Shaping a nanobody against a DUF6477 family protein

The target is a DUF6477 family protein from Pseudooceanicola, and the sequence used here may be a single domain of it. The binder is a 117-residue nanobody.

Target sequence: MEDLTTRLSRLHRPRLLVDAAREGQALYDRNRDLSMLLGRVPGHGAAVMQLFDMEAAQETARRGRRGYRVRRHVAILTALVAEHSALRSAHDRHDLGHDLKVVP

Starting nanobody: QVQLVESGGGLVQAGGSLRLSCAASGIIDSILLTAWYRQDPGKQRALVARIIVIGSTKYDDSVKGRFTISRDNAKNTVHLQMNSLKPEDTAVYYCNAADLDSSKYYWGQGTQVTVSS

Backbone model:
């Protein structure tokens, strides 16, 4: 089973789209943006899973189907990157807590 | 195909204001970035300001605080509000739109901005 970091790293998207999603990080508001995209504000892991599916649908629409909306695609990628980063940071902070020598 | 139509250029006194508009039409679903460039005689076009569809902006240092780029998503129109104009701002201004494929760019016809002292 492929983990979320590996799955994210395998996405091949146009440079302008990736760059726009990176710039979108500064504008990202988790509560506002996930409410608009998902209808609710789930935990980071659930958000990443749902956003992956939504991103795939936009990429399919981009490649040749009608209904593509670049603004929506950027918003989805922005949220996907932000939520995955937040998920990773929580995991890393948890692991660092185990390594703290003051704990024992 | 994408068509860009500029408007709002003209002659203005130093210290005055102009508002440039760039209306996009055609197959615009993948246009991610819109920009304003200026061209001086004998020189290459230079970026003045650009905006991406999510609202993030960048400006040339010479116009920061005086010019504001904005996007009306409902009308597929991008504006450049030009305040505190100086004779040095005199140029032809071009609208540019970038497709997700970085090899595809669209240009408007250009609009003359002339700032008299």
């Amino acid at each position: 089973m492929e983990d979320l970091t590996t799955r994210l790293s395998r996405l091949h998207r146009p440079r302008l789209l990736v760059d726009a999603a990176r710039e979108g990080q500064a504008l990202y508001d988790r509560n506002r943006d996930l409410s608009m995209l998902l209808g609710r504000v789930p935990g980071h892991g659930a958000a990443v899973m749902q956003l992956f599916d939504m991103e795939a649908a936009q990429e399919t629409a981009r490649r040749g189907r009608r209904g593509y909306r670049v603004r929506r695609h950027v918003a989805i990628l922005t949220a996907l990157v932000a939520e995955h980063s937040a998920l990773r940071s929580a995991h890393d902070r948890h692991d660092l807590g185990h390594d703290l020598k003051v704990v024992p | 195909q994408v068509q860009l139509v500029e408007s709002g250029g003209g002659l203005v006194q130093a210290g005055g204001s102009l508002r440039l508009s760039c209306a996009a039409s055609g197959i615009i679903d993948s246009i991610l970035l819109t920009a304003w460039y200026r061209q001086d005689p004998g020189k290459q076009r230079a970026l003045v300001a650009r905006i991406i569809v999510i609202g993030s902006t960048k400006y040339d240092d010479s116009v920061k605080g005086r010019f504001t780029i904005s996007r009306d998503n409902a009308k597929n129109t991008v504006h450049l509000q030009m305040n505190s104009l100086k004779p040095e701002d005199t140029a032809v201004y071009y609208c540019n739109a970038a497709d997700l494929d970085s090899s595809k760019y669209y240009w408007g016809q250009g609009t003359q901005v002339t700032v008299s002292s």

The site is mostly helical. Target residues L16, L17, A20, V70, V74 and L27 supply nonpolar surface, E23, R62 and R71 supply charge, and P14, R65 and Y68 sit in nearby loops. Numbering runs sequentially along each chain, without an antibody scheme.

All structures and outcomes here are model predictions, and none has been tested experimentally. Each step mutates the nanobody and is compared with the current lead, initially the starting design.

Problem: Does D29G/S30N/I52R sacrifice binding strength?

Solution: Yes, predicted strength falls sharply. In the lead, CDR1 residue D29 makes a backbone hydrogen bond with target V70, S30 touches target Y68, and I52 in CDR2 rests against target A20 and E23. The variant finds no reliable binding position. Arginine may be too bulky at 52, but the three mutations cannot be judged separately.

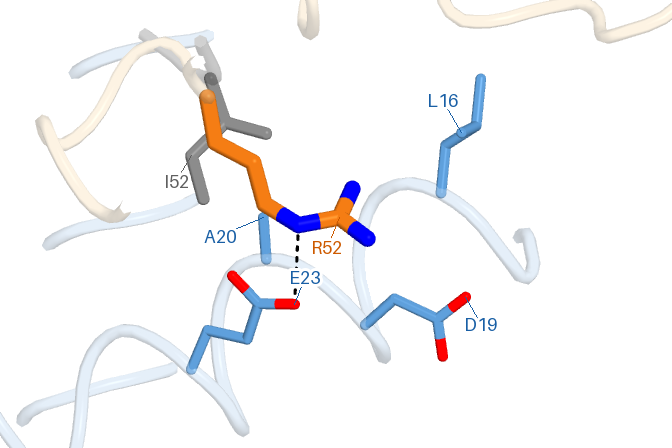
Close-up of I52R, with the old side chain gray, the new one orange, and target L16, D19, A20 and E23 blue. Throughout, dashed lines are the polar contacts of just the one model drawn; the text follows the consensus of the predictions, so the two can differ.

Problem: What does V53E do to the interaction with the target?

Solution: It loosens the predicted interaction. V53 in CDR2 lies against target V70 and R71, whereas glutamate only grazes them, and binder L100 also loses touch with target P14. Despite the neighboring arginine, no salt bridge appears, which suggests this spot favors nonpolar contact over charge pairing.

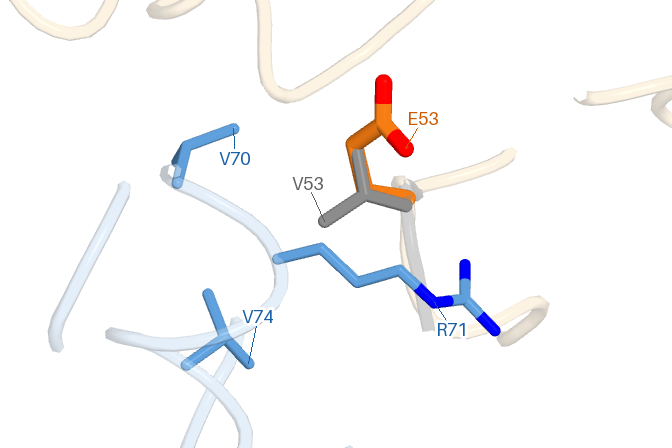
Close-up of V53E with target V70, R71 and V74.

Problem: Does binding survive S56K intact?

Solution: No, it is predicted to weaken. S56 in CDR2 donates a hydrogen bond to target E23. Lysine lies along E23 and L27 but gives up that bond without forming a salt bridge, so its long, flexible chain probably earns too little in return.

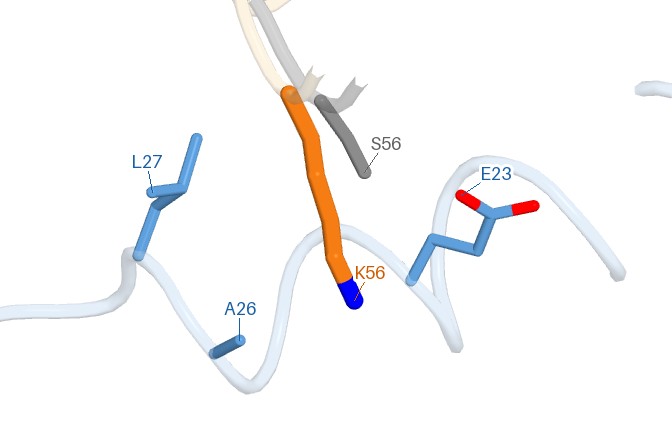
Close-up of S56K with target E23, A26 and L27.

Problem: Would D29N disrupt binding to the target?

Solution: No, modelled binding looks undisturbed, and the lead stays. This CDR1 residue bonds to target V70 backbone to backbone, which asparagine does just as aspartate did. The charge appears dispensable.

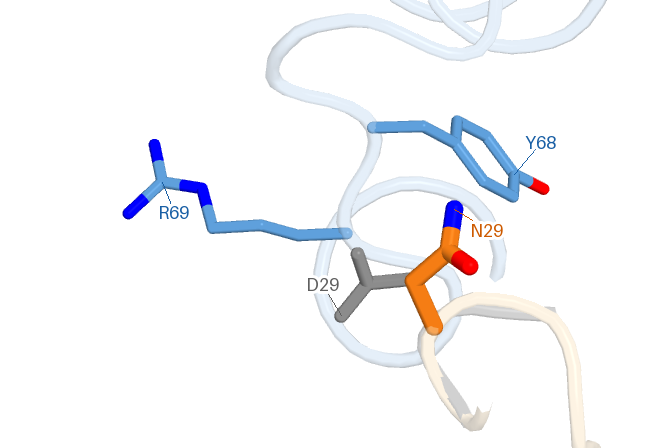
Close-up of D29N with target Y68 and R69.

Problem: Does S56A cost any binding strength?

Solution: No, predicted strength improves. Alanine trades serine's hydrogen bond to target E23 for contact with target L27. Elsewhere, binder I54 reaches target R71 and binder A98 reaches target L16, while framework N73 stops leaning on target R71. A small side chain may let the loops settle more favorably. S56A joins the current lead.

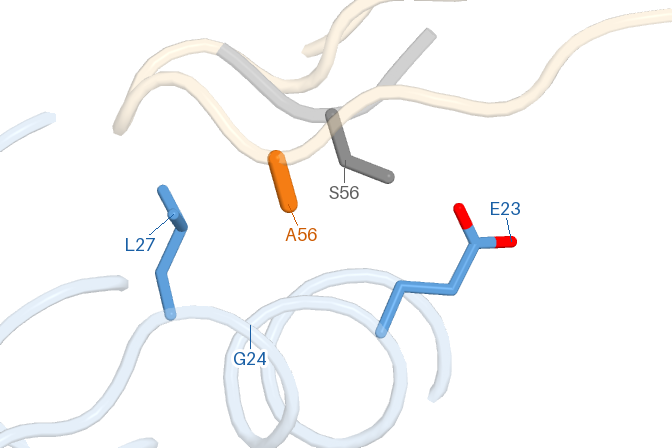
Close-up of S56A with target E23, G24 and L27.

Problem: How does D101E affect the interaction with the target?

Solution: The predicted interaction holds, with no notable change. D101 in CDR3 forms a salt bridge with target R65. The longer glutamate keeps it and adds some packing against that arginine, to no clear benefit, so D101 stays.

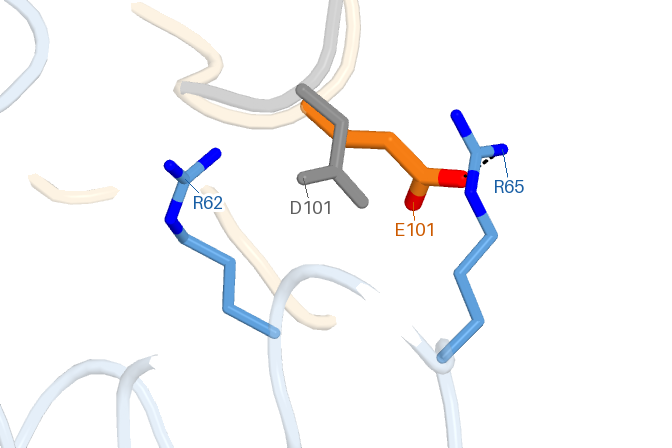
Close-up of D101E with target R62 and R65.

Problem: Does binding come through I31G/A56E/D99E intact?

Solution: No, predicted binding weakens drastically. Binder I31 (CDR1) and D99 (CDR3) only brush target V70 and L16, respectively, while A56 sits against target L27. The variant cannot be placed with confidence. Glutamate at 56 might repel target E23, and glycine might slacken CDR1, but neither effect is isolated.

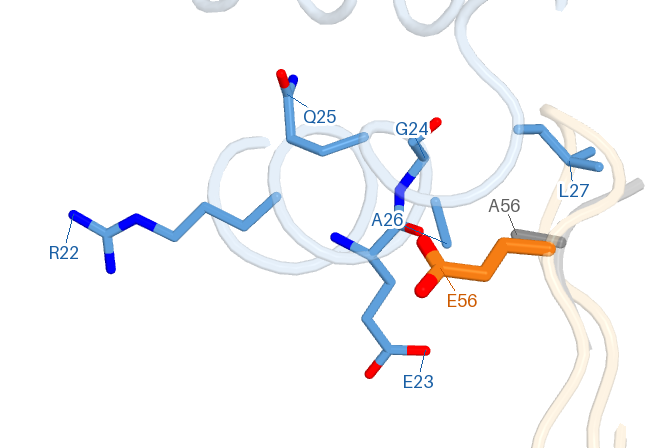
Close-up of A56E, laid onto the earlier design's pose, with target residues R22 through L27.

Problem: Would V53N disrupt binding to the target?

Solution: Yes, the model predicts severe disruption. In the current lead, V53 contacts target R71 and V74 and makes a backbone hydrogen bond to R71. Asparagine keeps both neighbors but loses the bond, and a new contact between binder L32 and target L17 does not compensate. As with glutamate, a polar group seems poorly suited to this nonpolar spot.

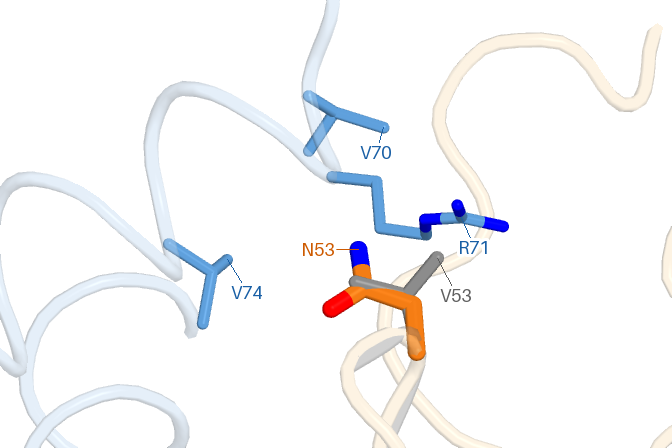
Close-up of V53N with target V70, R71 and V74.

Problem: Does L32I sacrifice binding strength?

Solution: No, computed strength rises. In the current lead, this CDR1 leucine touches target L16 and V70. Isoleucine also reaches L17, A20 and V74. The two side chains are the same size, so branching closer to the backbone probably suits the shape of this hydrophobic patch. L32I is carried forward.

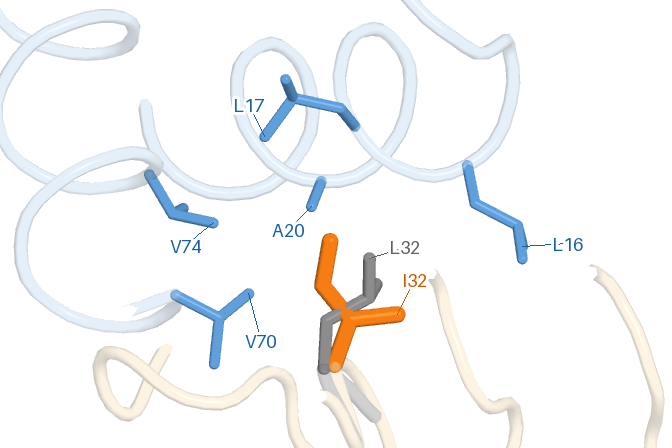
Close-up of L32I with target L16, L17, A20, V70 and V74.

Problem: What does S30W/L33T/S103E do to the interaction?

Solution: It tightens the predicted interaction. In CDR1, S30 now only grazes target V70, whereas tryptophan lies against target R62 and Y68, natural partners for a broad aromatic ring. Position 33 has no lasting target contact either way, and CDR3 position 103 stays peripheral, brushing target L16 before and P14 and L16 after. Binder D101's salt bridge to target R65, which comes and goes between models, is present. Tryptophan is a plausible contributor, though it is never tested alone. All three mutations enter the lead.

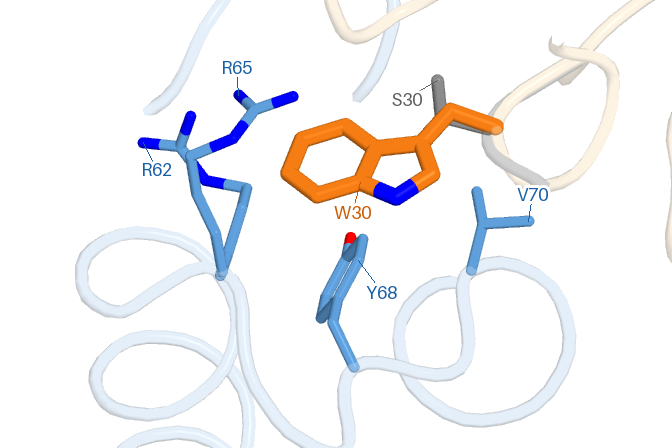
Close-up of S30W with target R62, R65, Y68 and V70.

Problem: Does binding survive L100F intact?

Solution: No, it is predicted to weaken greatly. L100 in CDR3 nestles against target P14, L17 and Y68. Phenylalanine keeps these and adds L16, R62 and V70, but binder V53 loses its backbone bond to target R71, and binder A98 loses target L16. The larger ring may wedge the rest of the interface out of position.

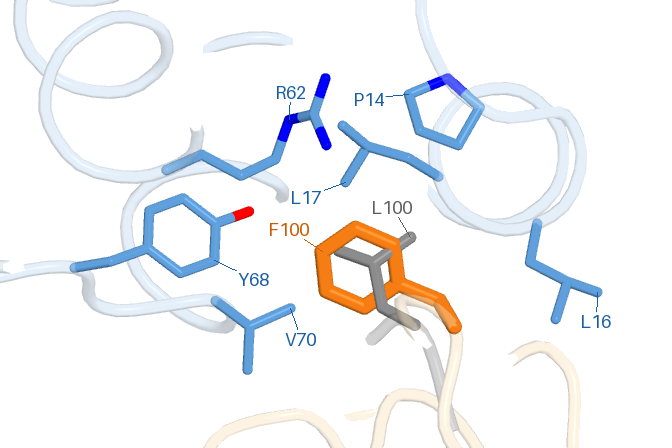
Close-up of L100F with target P14, L16, L17, R62, Y68 and V70.

Problem: Would V53I disturb binding to the target?

Solution: No, predicted binding is about the same, and V53 stays. Isoleucine keeps target R71 and V74 but loses the V70 contact and the backbone bond to R71. Asparagine lost that bond too and fared far worse, so nonpolar character probably matters more than the bond does.

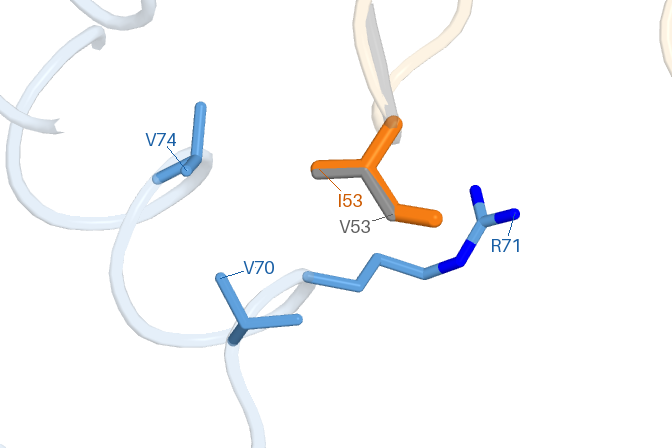
Close-up of V53I with target V70, R71 and V74.

Problem: Does I32V give up binding strength?

Solution: No, predicted strength is preserved. The shorter valine only skims target L16, A20, V70 and V74 and no longer reaches L17. Those thinner contacts do not explain the even result, though valine shares isoleucine's early branching, which may be what counts. The lead keeps I32.

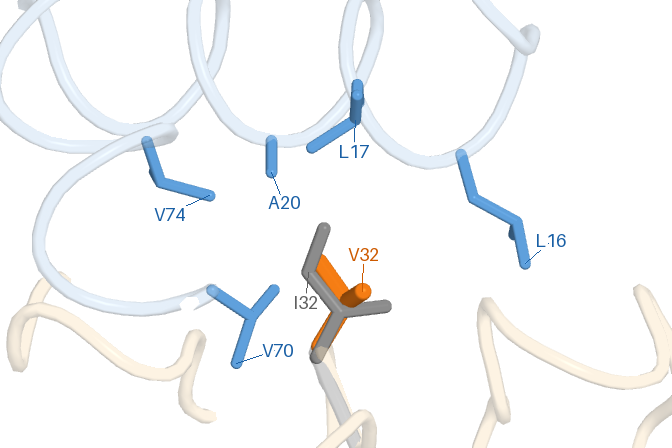
Close-up of I32V with target L16, L17, A20, V70 and V74.

Problem: What does E103L do to the interaction with the target?

Solution: Nothing notable; the modelled interaction holds. This CDR3 glutamate lightly touches target P14 and L16, and leucine makes firmer contact with P14. Such different side chains performing alike suggests a tolerant position at the rim. E103 remains.

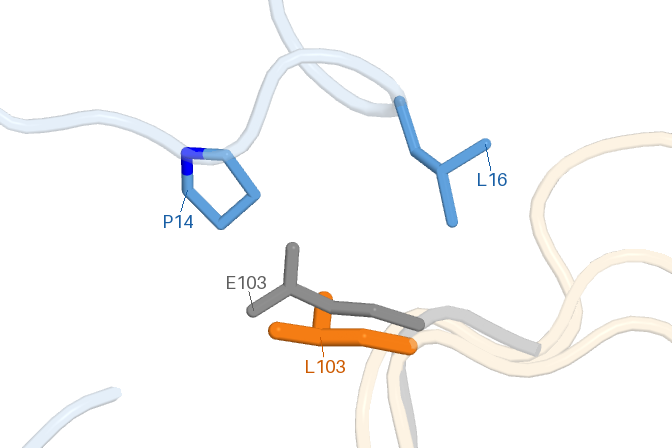
Close-up of E103L with target P14 and L16.

Problem: Does binding survive D101A intact?

Solution: Yes, it is predicted to stay intact. Alanine cannot form the salt bridge with target R65, but its backbone makes a hydrogen bond to that residue. With aspartate, glutamate and alanine all comparable, the charge pair appears optional. The lead is unchanged.

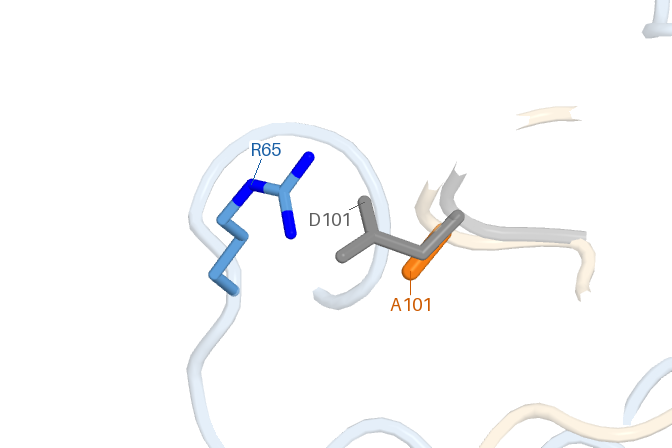
Close-up of D101A with target R65.

Problem: Would I32F/V53L/D99L disrupt binding to the target?

Solution: Yes, predicted binding is badly disrupted. Binder I32 and V53 both press against target V70 and V74, while D99 just brushes target L16. The variant has no dependable bound arrangement. Enlarging two closely fitted side chains could overcrowd the interface, but no single mutation can be blamed.

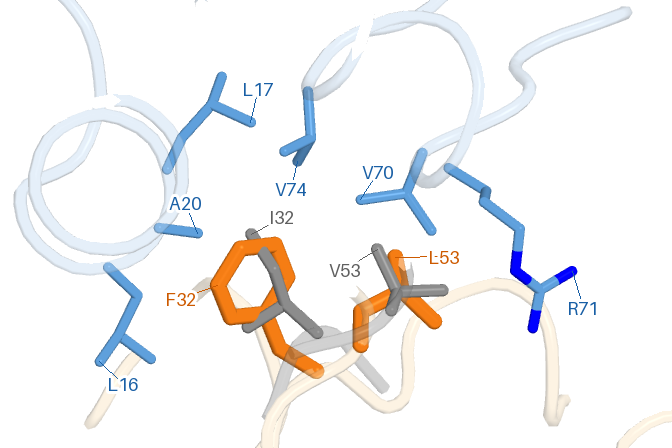
Close-up of I32F and V53L with target L16, L17, A20, V70, R71 and V74.

Problem: Does A56S sacrifice binding strength?

Solution: No, computed strength is preserved. The restored serine keeps alanine's contact with target L27 and bonds to the backbone of target E23, while binder V53 loses its backbone bond to target R71. Alanine's earlier advantage thus seems to depend on the surrounding design, with small size the more consistent theme. A56 stays.

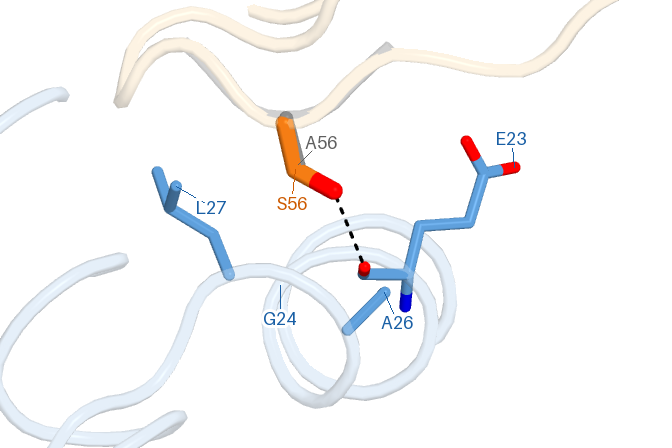
Close-up of A56S with target E23, G24, A26 and L27.

The best design overall is the lead from step 10, carrying S30W/L32I/L33T/S56A/S103E. It is predicted to bind far better than the starting design, through a confidently modelled interface.

Final nanobody: QVQLVESGGGLVQAGGSLRLSCAASGIIDWIITTAWYRQDPGKQRALVARIIVIGATKYDDSVKGRFTISRDNAKNTVHLQMNSLKPEDTAVYYCNAADLDSEKYYWGQGTQVTVSS

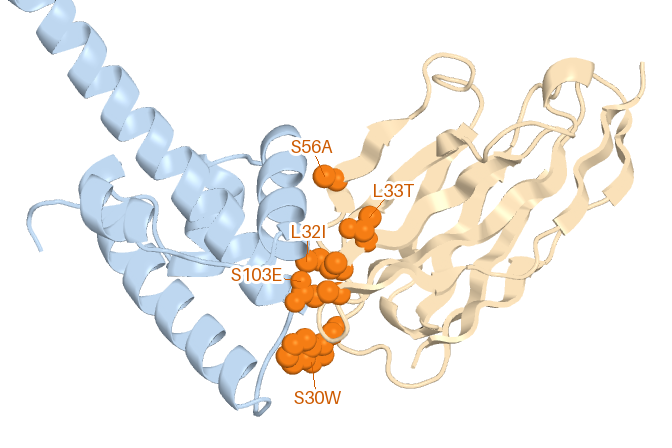
The whole final complex, with the target pale blue, the binder pale orange, and side chains that differ from the start as orange spheres.

For this target, the predictions favor a closely fitted nonpolar core. Binder position 32 does best with isoleucine or valine facing the patch around target L16, A20 and V70. Position 53 takes the same two residues against target R71 and V74, position 100 prefers leucine to phenylalanine beside target P14, L17 and Y68, and position 56 suits alanine or serine next to target L27. Tryptophan at 30, covering target R62 and Y68, belongs to a favorable combination.

Other binder residues support the modelled interface without having been varied alone. R50 forms a salt bridge with target E23, I52 meets target A20 and E23, I54 lies along target R71, V74, A75 and T78, and A98 and Y105 touch target L16. Positions 29, 101 and 103 tolerate the single changes tried.

The predictions argue against glutamate or asparagine at 53, lysine at 56 and phenylalanine at 100. Here, neither an opposite charge nearby nor a larger number of contacts is enough to make a side chain fit.